Student: The target is a PPC domain-containing protein from Candidatus Thorarchaeota, possibly just one domain of it: MDPGEDVLESIEAVAKEYGIKSGQISLIGAVSKAKLGYYHRESAEYKHFMVNEDVEVVSCMGDISSHEGNIVVHAHMIVADESGKCYGGHLMIGCEVSVTIELVVIETEINLTRKYDDLTGLNLLNIH

The starting design is a 64-residue minibinder: MRIYFLPDGYYVVIATKDGDTFTIVLRDRRTGKEEIEVTIKTNDPQEVIAVAIAVYAYFKRANQ

How does it sit?

Tutor: The structures and binding effects here are computed, not measured in a laboratory. The binder's first strand pairs with a target strand, with Arg2, Tyr4 and Leu6 making backbone hydrogen bonds to the target's Glu107, Val105 and Leu103. Tyr4 and Leu6 also reach a target helix, at Tyr18 and Val14 respectively. The binder's Arg2 and Arg29 form salt bridges with Glu107 and Glu17, while its Ile49 rests on the target's Val104 and Ile106.

Student: Does Y4F/D8K/V12P/R29K reduce the binder's predicted affinity?

Tutor: No, it raises it. Phe4 keeps the tyrosine's contacts with the target's Tyr18, Ile20 and Val105 and adds Glu107. Lys8 settles against the target's Pro3 and Thr100, whereas Asp8 only grazed Met1 and Asp2. Pro12 largely withdraws from Tyr18, and Lys29 retains the salt bridge. Removing a negative charge near Asp2 may help, but no replacement is isolated. This mutant becomes the reference, the design to beat.

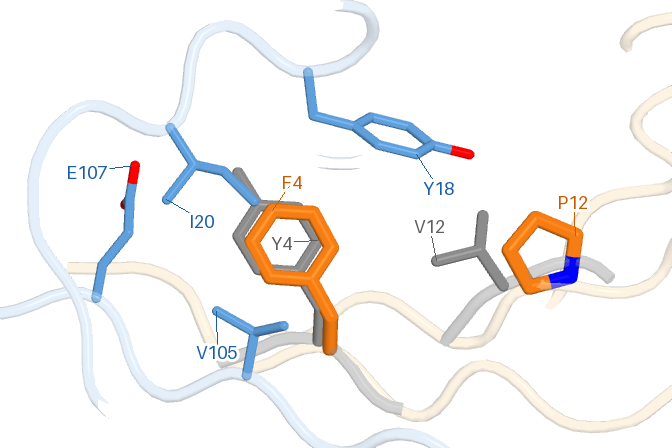
Y4F and V12P beside the target's Tyr18, Ile20, Val105 and Glu107, with old side chains gray, new ones orange and target residues blue. Throughout, dashed lines are the polar contacts of just the one model drawn; the discussion ignores those that don't recur across predictions.

Student: What happens to binding if we go with I53K?

Tutor: It is predicted to improve. Neither isoleucine nor lysine at this position in the binder's helix touches the target steadily, so contacts don't explain the gain. A positive charge may suit the acidic target. Lys53 joins the reference.

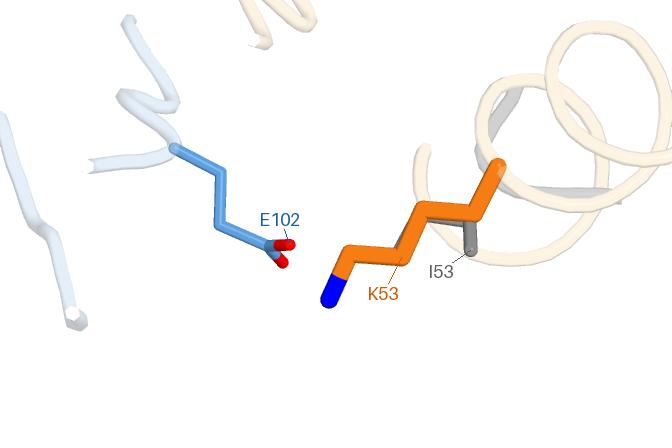
I53K shown with the target's Glu102.

Student: Is R2A/L6R predicted to be the better binder?

Tutor: No, far worse, with no reliable binding pose. Alanine cannot make Arg2's salt bridge to the target's Glu107, and arginine brings charge where Leu6 lay against the hydrophobic Val14 and Leu103. Either could be responsible.

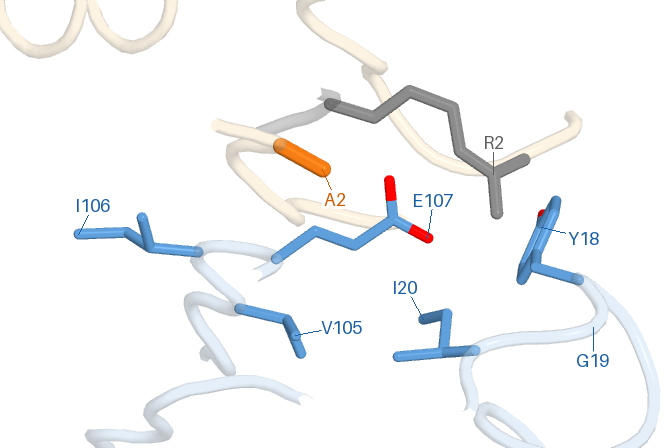
R2A, laid onto the earlier design's pose, near the target's Tyr18 and Glu107.

Student: Describe how R2E/F4Q binds compared with the reference.

Tutor: Much more weakly, the prediction says, and its position is uncertain. Glu2 would confront the target's Glu107 with a like charge, while polar Gln4 replaces the ring that covered Tyr18, Ile20 and Val105.

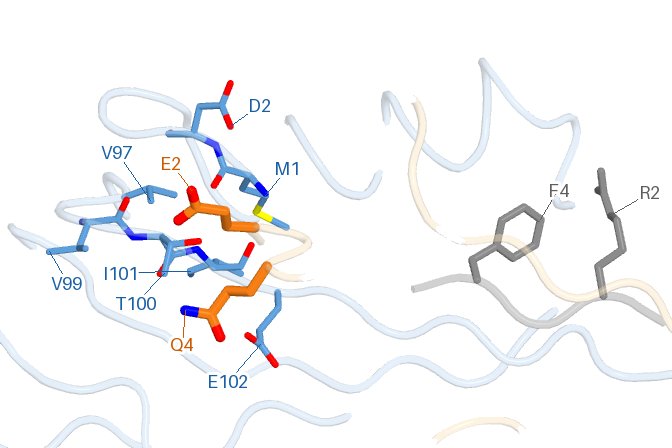
R2E/F4Q, laid onto the earlier design's pose, with the target's Met1, Asp2, Thr100 and Glu102.

Student: Is I14V going to bind worse?

Tutor: No, about equally in the model. Ile14, on the binder's second strand, leans on the target's Tyr18, and the shorter valine only brushes it. That contact seems to contribute little. The reference keeps isoleucine.

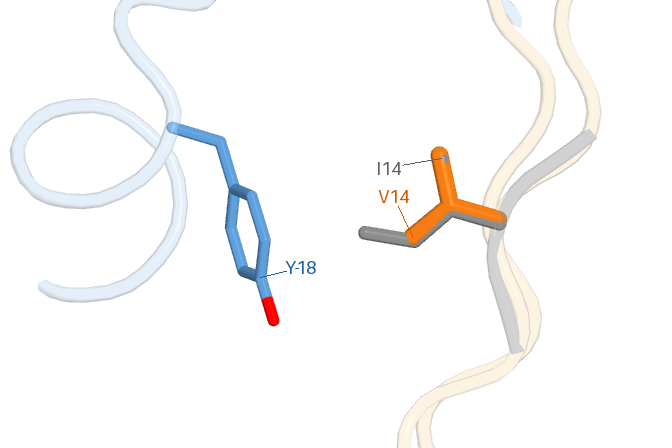
I14V next to the target's Tyr18.

Student: Is binding preserved in M1V/I3F/F5R/K8Y?

Tutor: No, it is predicted to fall sharply, and no dependable pose emerges. In the reference, Met1 touches the target's Glu109, Ile3 meets Ile106, Phe5 lies on Glu102, and Lys8 contacts Asp2 and Thr100. With all of these altered along the pairing strand and its flanking loops, the cause is unclear.

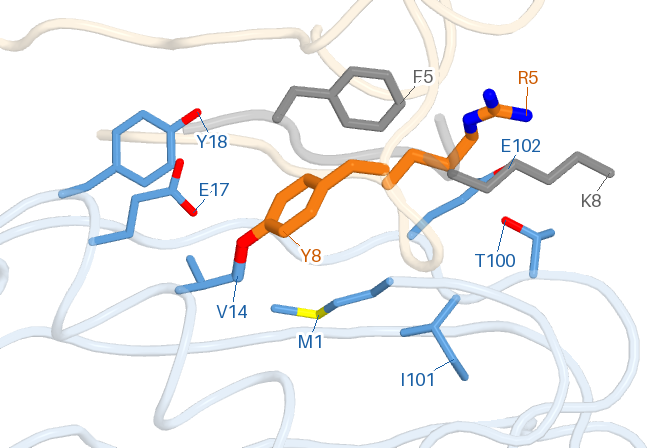
K8Y and F5R with the target's Met1, Tyr18, Thr100 and Glu102.

Student: Does P7Y reduce affinity?

Tutor: No, it leaves the predicted affinity about as it is. Pro7, in the loop after the binder's first strand, hardly reaches the target. Tyr7 lies against Thr100, Ile101 and Glu102 and makes a backbone hydrogen bond to the target's Met1. The added contact brings no clear benefit, so proline stays.

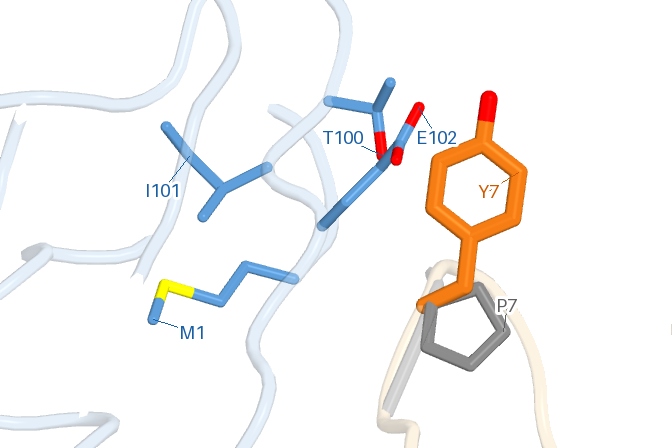
P7Y beside the target's Met1, Thr100, Ile101 and Glu102.

Student: What happens with R2E alone?

Tutor: Predicted binding gets far weaker, and the mutant cannot be placed with confidence. Arg2 had paired with the target's Glu107 and hydrogen-bonded to the backbone of Tyr18. Glutamate lacks that positive, hydrogen-donating tip and probably repels Glu107. Here a single replacement is enough to undo the modelled interface.

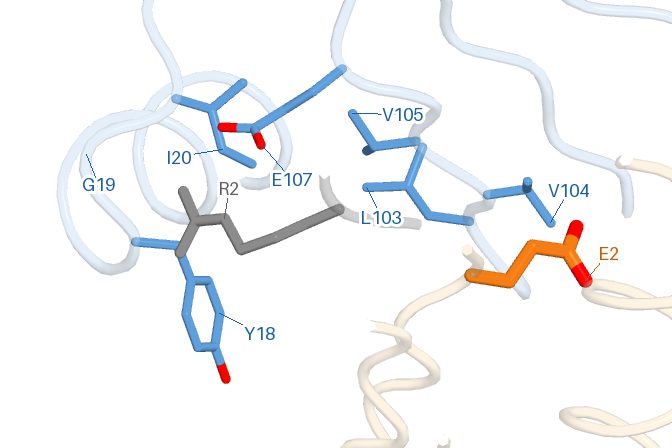
R2E, laid onto the earlier design's pose, near the target's Tyr18, Ile20 and Glu107.

Student: Is M1E/R2N/F5P/G9A predicted to bind better?

Tutor: No, much worse, without a trustworthy pose. Asn2 cannot form the salt bridge, Glu1 brings negative charge toward the target's Glu109, and proline is a poor fit within a strand. Ala9 could also disturb the loop where Gly9 hydrogen-bonded to the target's Asp2. Their effects can't be separated.

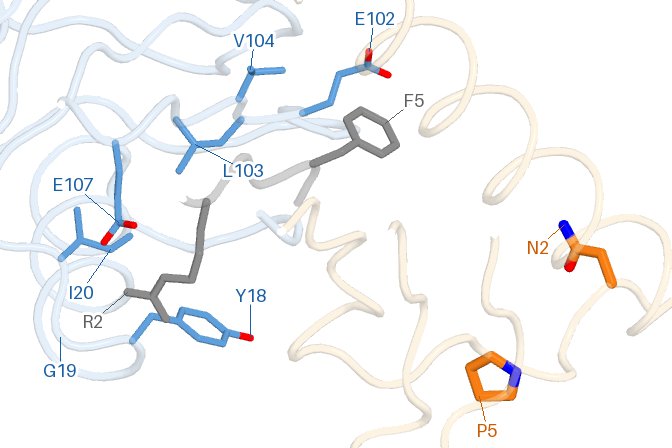
R2N and F5P, laid onto the earlier design's pose, with the target's Tyr18, Glu102 and Glu107.

Student: How does M1F/F4L/L6F/G9R bind compared with the reference?

Tutor: More weakly, by prediction, although the strands still pair. Phe1 gains the target's Ile106 and Glu107, and Phe6 gains Tyr18. However, Leu4 loses Glu107, and Arg9 merely skims the surface, giving up glycine's hydrogen bond to Asp2. The binder's Phe5 also shifts from Glu102 to Val104, and Lys8 leaves Thr100. The new packing apparently doesn't repay the losses.

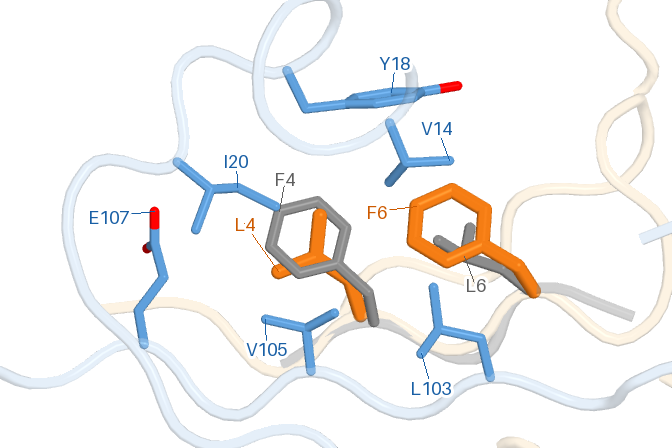
F4L and L6F among the target's Val14, Tyr18, Leu103 and Val105.

Student: Will L6Q/I14L bind worse?

Tutor: Yes, it is expected to be far worse. Gln6 keeps the backbone bond to the target's Leu103 but loses leucine's packing on that residue and Val14. The binder's Leu14 loses Tyr18, its Phe4 trades Ile20 for Val14, and its Phe5 leaves Glu102. Since loosening position 14 was tolerated earlier, I suspect the polar glutamine on a hydrophobic patch, though it isn't tested alone.

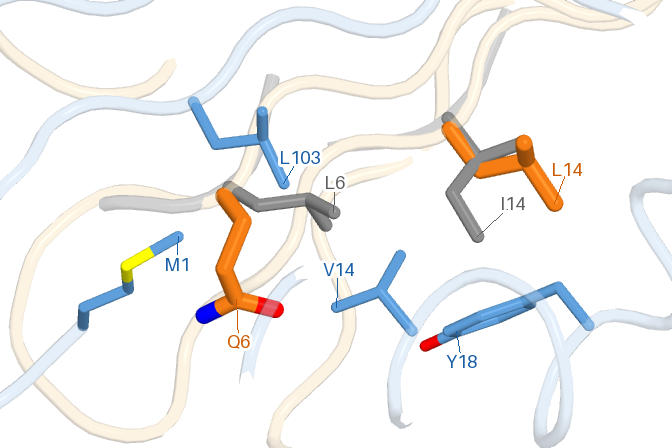
L6Q/I14L near the target's Val14, Tyr18 and Leu103.

Student: Is binding preserved in R2L/K8F?

Tutor: No, it is greatly reduced in the prediction, with no convincing pose. Leucine offers neither charge nor side-chain hydrogen bonds to the target's Glu107, and Phe8 removes the positive charge beside Asp2. Losing Arg2 is a plausible cause, but Phe8 may contribute.

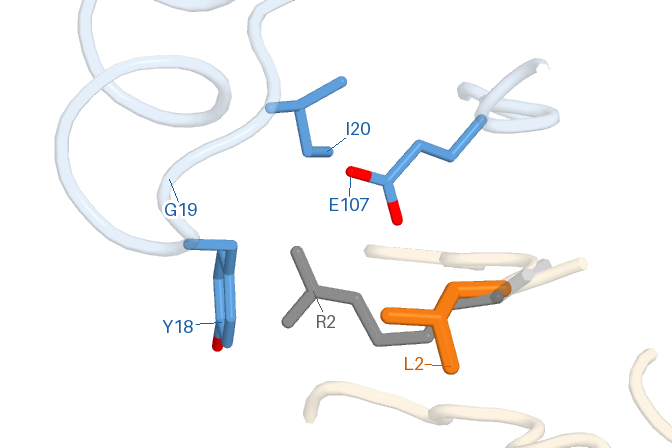
R2L beside the target's Tyr18, Gly19, Ile20 and Glu107.

Student: Does F5Y/P7V reduce affinity?

Tutor: No, the computed affinity rises. Tyr5 keeps phenylalanine's packing on the target's Glu102, adds a hydrogen bond to it and reaches Val104. Val7 also touches Glu102 and forms a backbone bond with the target's Met1, although Lys8 lets go of Thr100 and Gly9 of Asp2. Tyr7 made that backbone bond without benefit, which hints that Tyr5's hydroxyl matters, but the credit stays shared. Both replacements enter the reference.

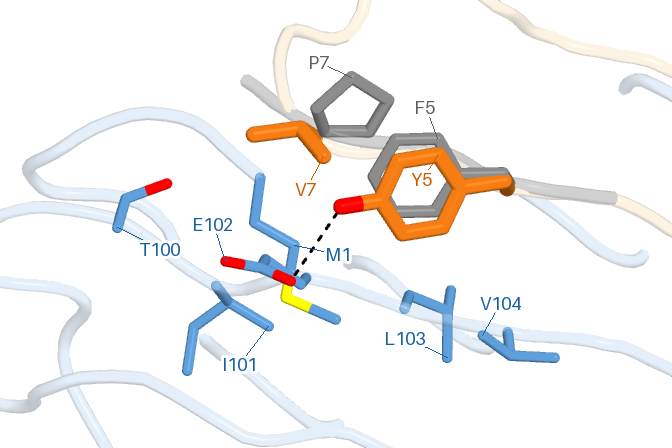
F5Y/P7V with the target's Met1, Glu102 and Val104.

Student: What happens to binding with R2F/Y5I/K29L/P45E?

Tutor: It gets much weaker in the model, and the pose is unresolved. Phe2 and Leu29 cannot form the salt bridges to the target's Glu107 and Glu17, and Ile5 has no hydroxyl for Glu102. Glu45 adds charge where the binder's helix just grazed Ile106. Several polar anchors go at once, so none takes the blame alone.

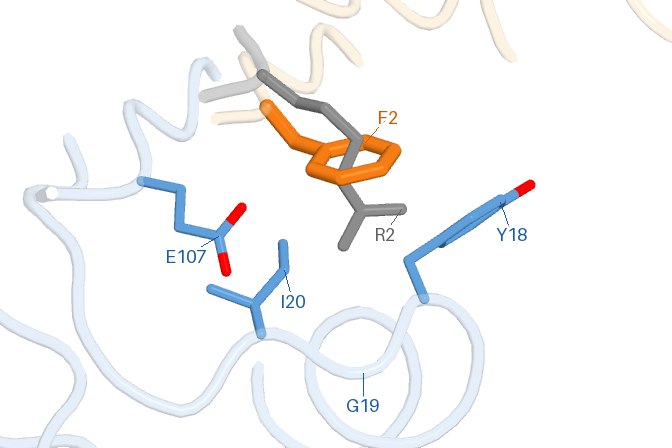
R2F near the target's Tyr18, Ile20 and Glu107.

Student: Is Y5K/L6S/K8M/I49K predicted to be the better binder?

Tutor: No, far worse, and no credible pose is found. Lys5 could in principle pair with the target's Glu102, but gives up the aromatic ring. Ser6 is small and polar for the Val14 and Leu103 patch, and Lys49 puts charge where isoleucine covered Val104 and Ile106. Met8 replaces a lysine now scarcely in contact. Lost hydrophobic packing seems the likeliest explanation.

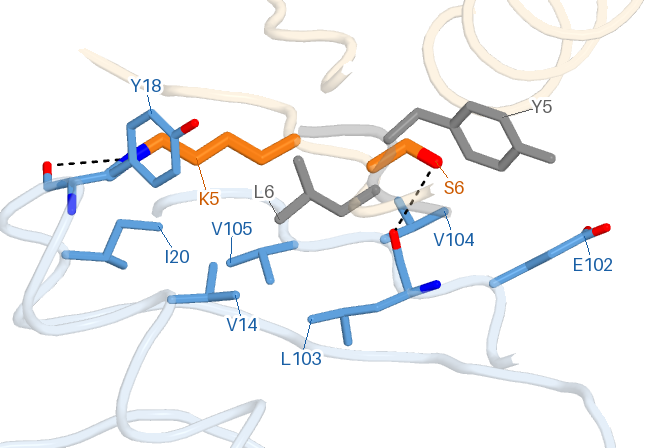
Y5K and L6S with the target's Val14, Glu102, Leu103 and Val104.

Student: Describe how F4L binds compared with the reference.

Tutor: It is predicted to bind more weakly. Leu4 retains the backbone bond to the target's Val105 and still touches Tyr18 and Ile20, but no longer packs against Val105 or Glu107. A broad ring seems to span the gap between the target's helix and strand better.

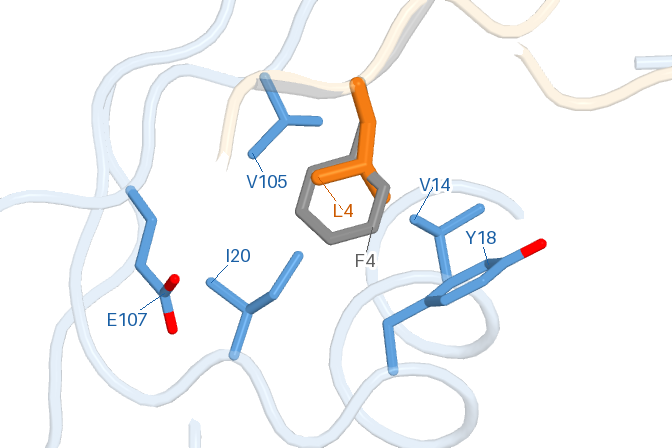
F4L among the target's Tyr18, Ile20, Val105 and Glu107.

Student: Is T16D going to bind worse?

Tutor: No, about equally, as computed. Neither threonine nor aspartate at this spot on the binder's second strand has lasting contact with the target, which may be why the charge is tolerated. Thr16 stays.

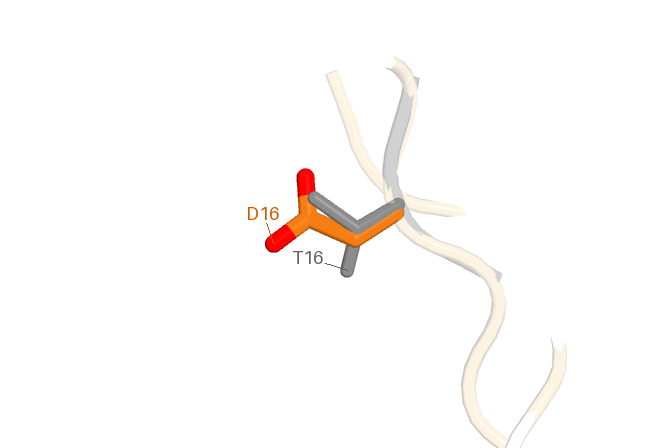
T16D, with no target residue close enough to be drawn.

Student: Is binding preserved in F4L/Y5F/K8F/P12E?

Tutor: No, a large drop is predicted. Leu4 loses the target's Glu107, and Phe5 loses the hydrogen bond to Glu102. The binder's Leu6 shifts its packing from Leu103 to Tyr18, and Val7 releases the target's Met1. Phe8 now rests on Asp2 and Pro3, and Glu12 and Lys29 hydrogen-bond to Tyr18, but these gains evidently don't compensate. F4L alone costs less, so the other replacements probably add to the damage.

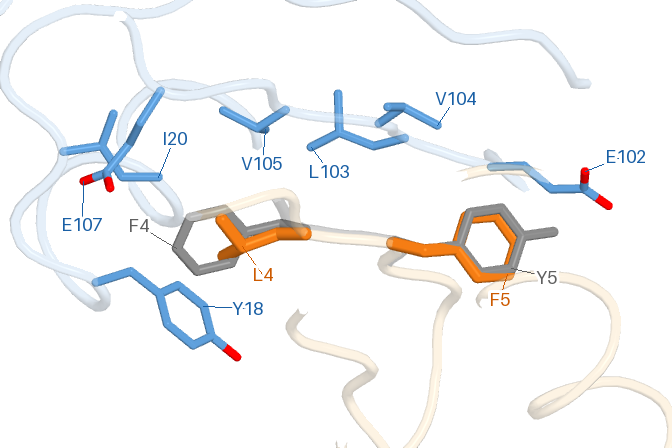
F4L and Y5F beside the target's Tyr18, Glu102, Val105 and Glu107.

Student: Which design comes out best?

Tutor: The one carrying Y4F/F5Y/P7V/D8K/V12P/R29K/I53K, which has a confidently modelled interface and is predicted to bind far better than the start: MRIFYLVKGYYPVIATKDGDTFTIVLRDKRTGKEEIEVTIKTNDPQEVIAVAKAVYAYFKRANQ

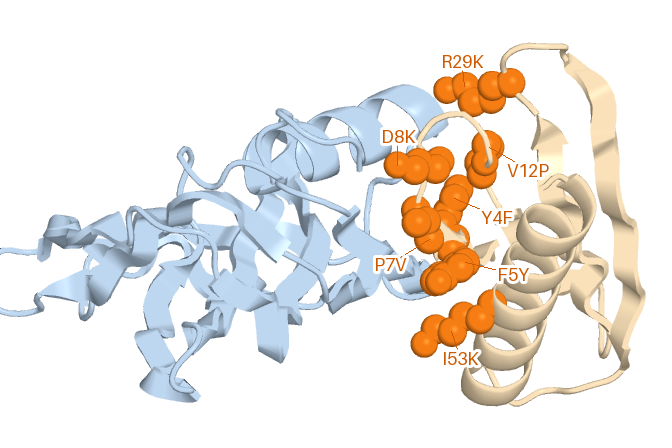
The final complex, with the target pale blue, the binder pale orange and side chains that differ from the start as orange spheres.

Student: So what does this target want from a binder?

Tutor: The predictions favor a strand paired with the target's Leu103 to Glu107. On the binder, they favor arginine at position 2 for Glu107, phenylalanine at 4 for Tyr18, Ile20 and Val105, and a hydrophobic residue such as leucine at 6 for Val14 and Leu103. Tyr5 against Glu102 is favored together with Val7. The best design also has Ile3 and Ile49 on the target's Ile106, Lys29 paired with Glu17, and Lys53, whose benefit contacts don't explain. Binder positions 14 and 16 tolerate the single replacements tried.

The predictions argue against reversing Arg2's charge or shrinking Phe4 to leucine. Other replacements of Arg2 and polar residues at position 6 also fare badly, though only ever tested in combination.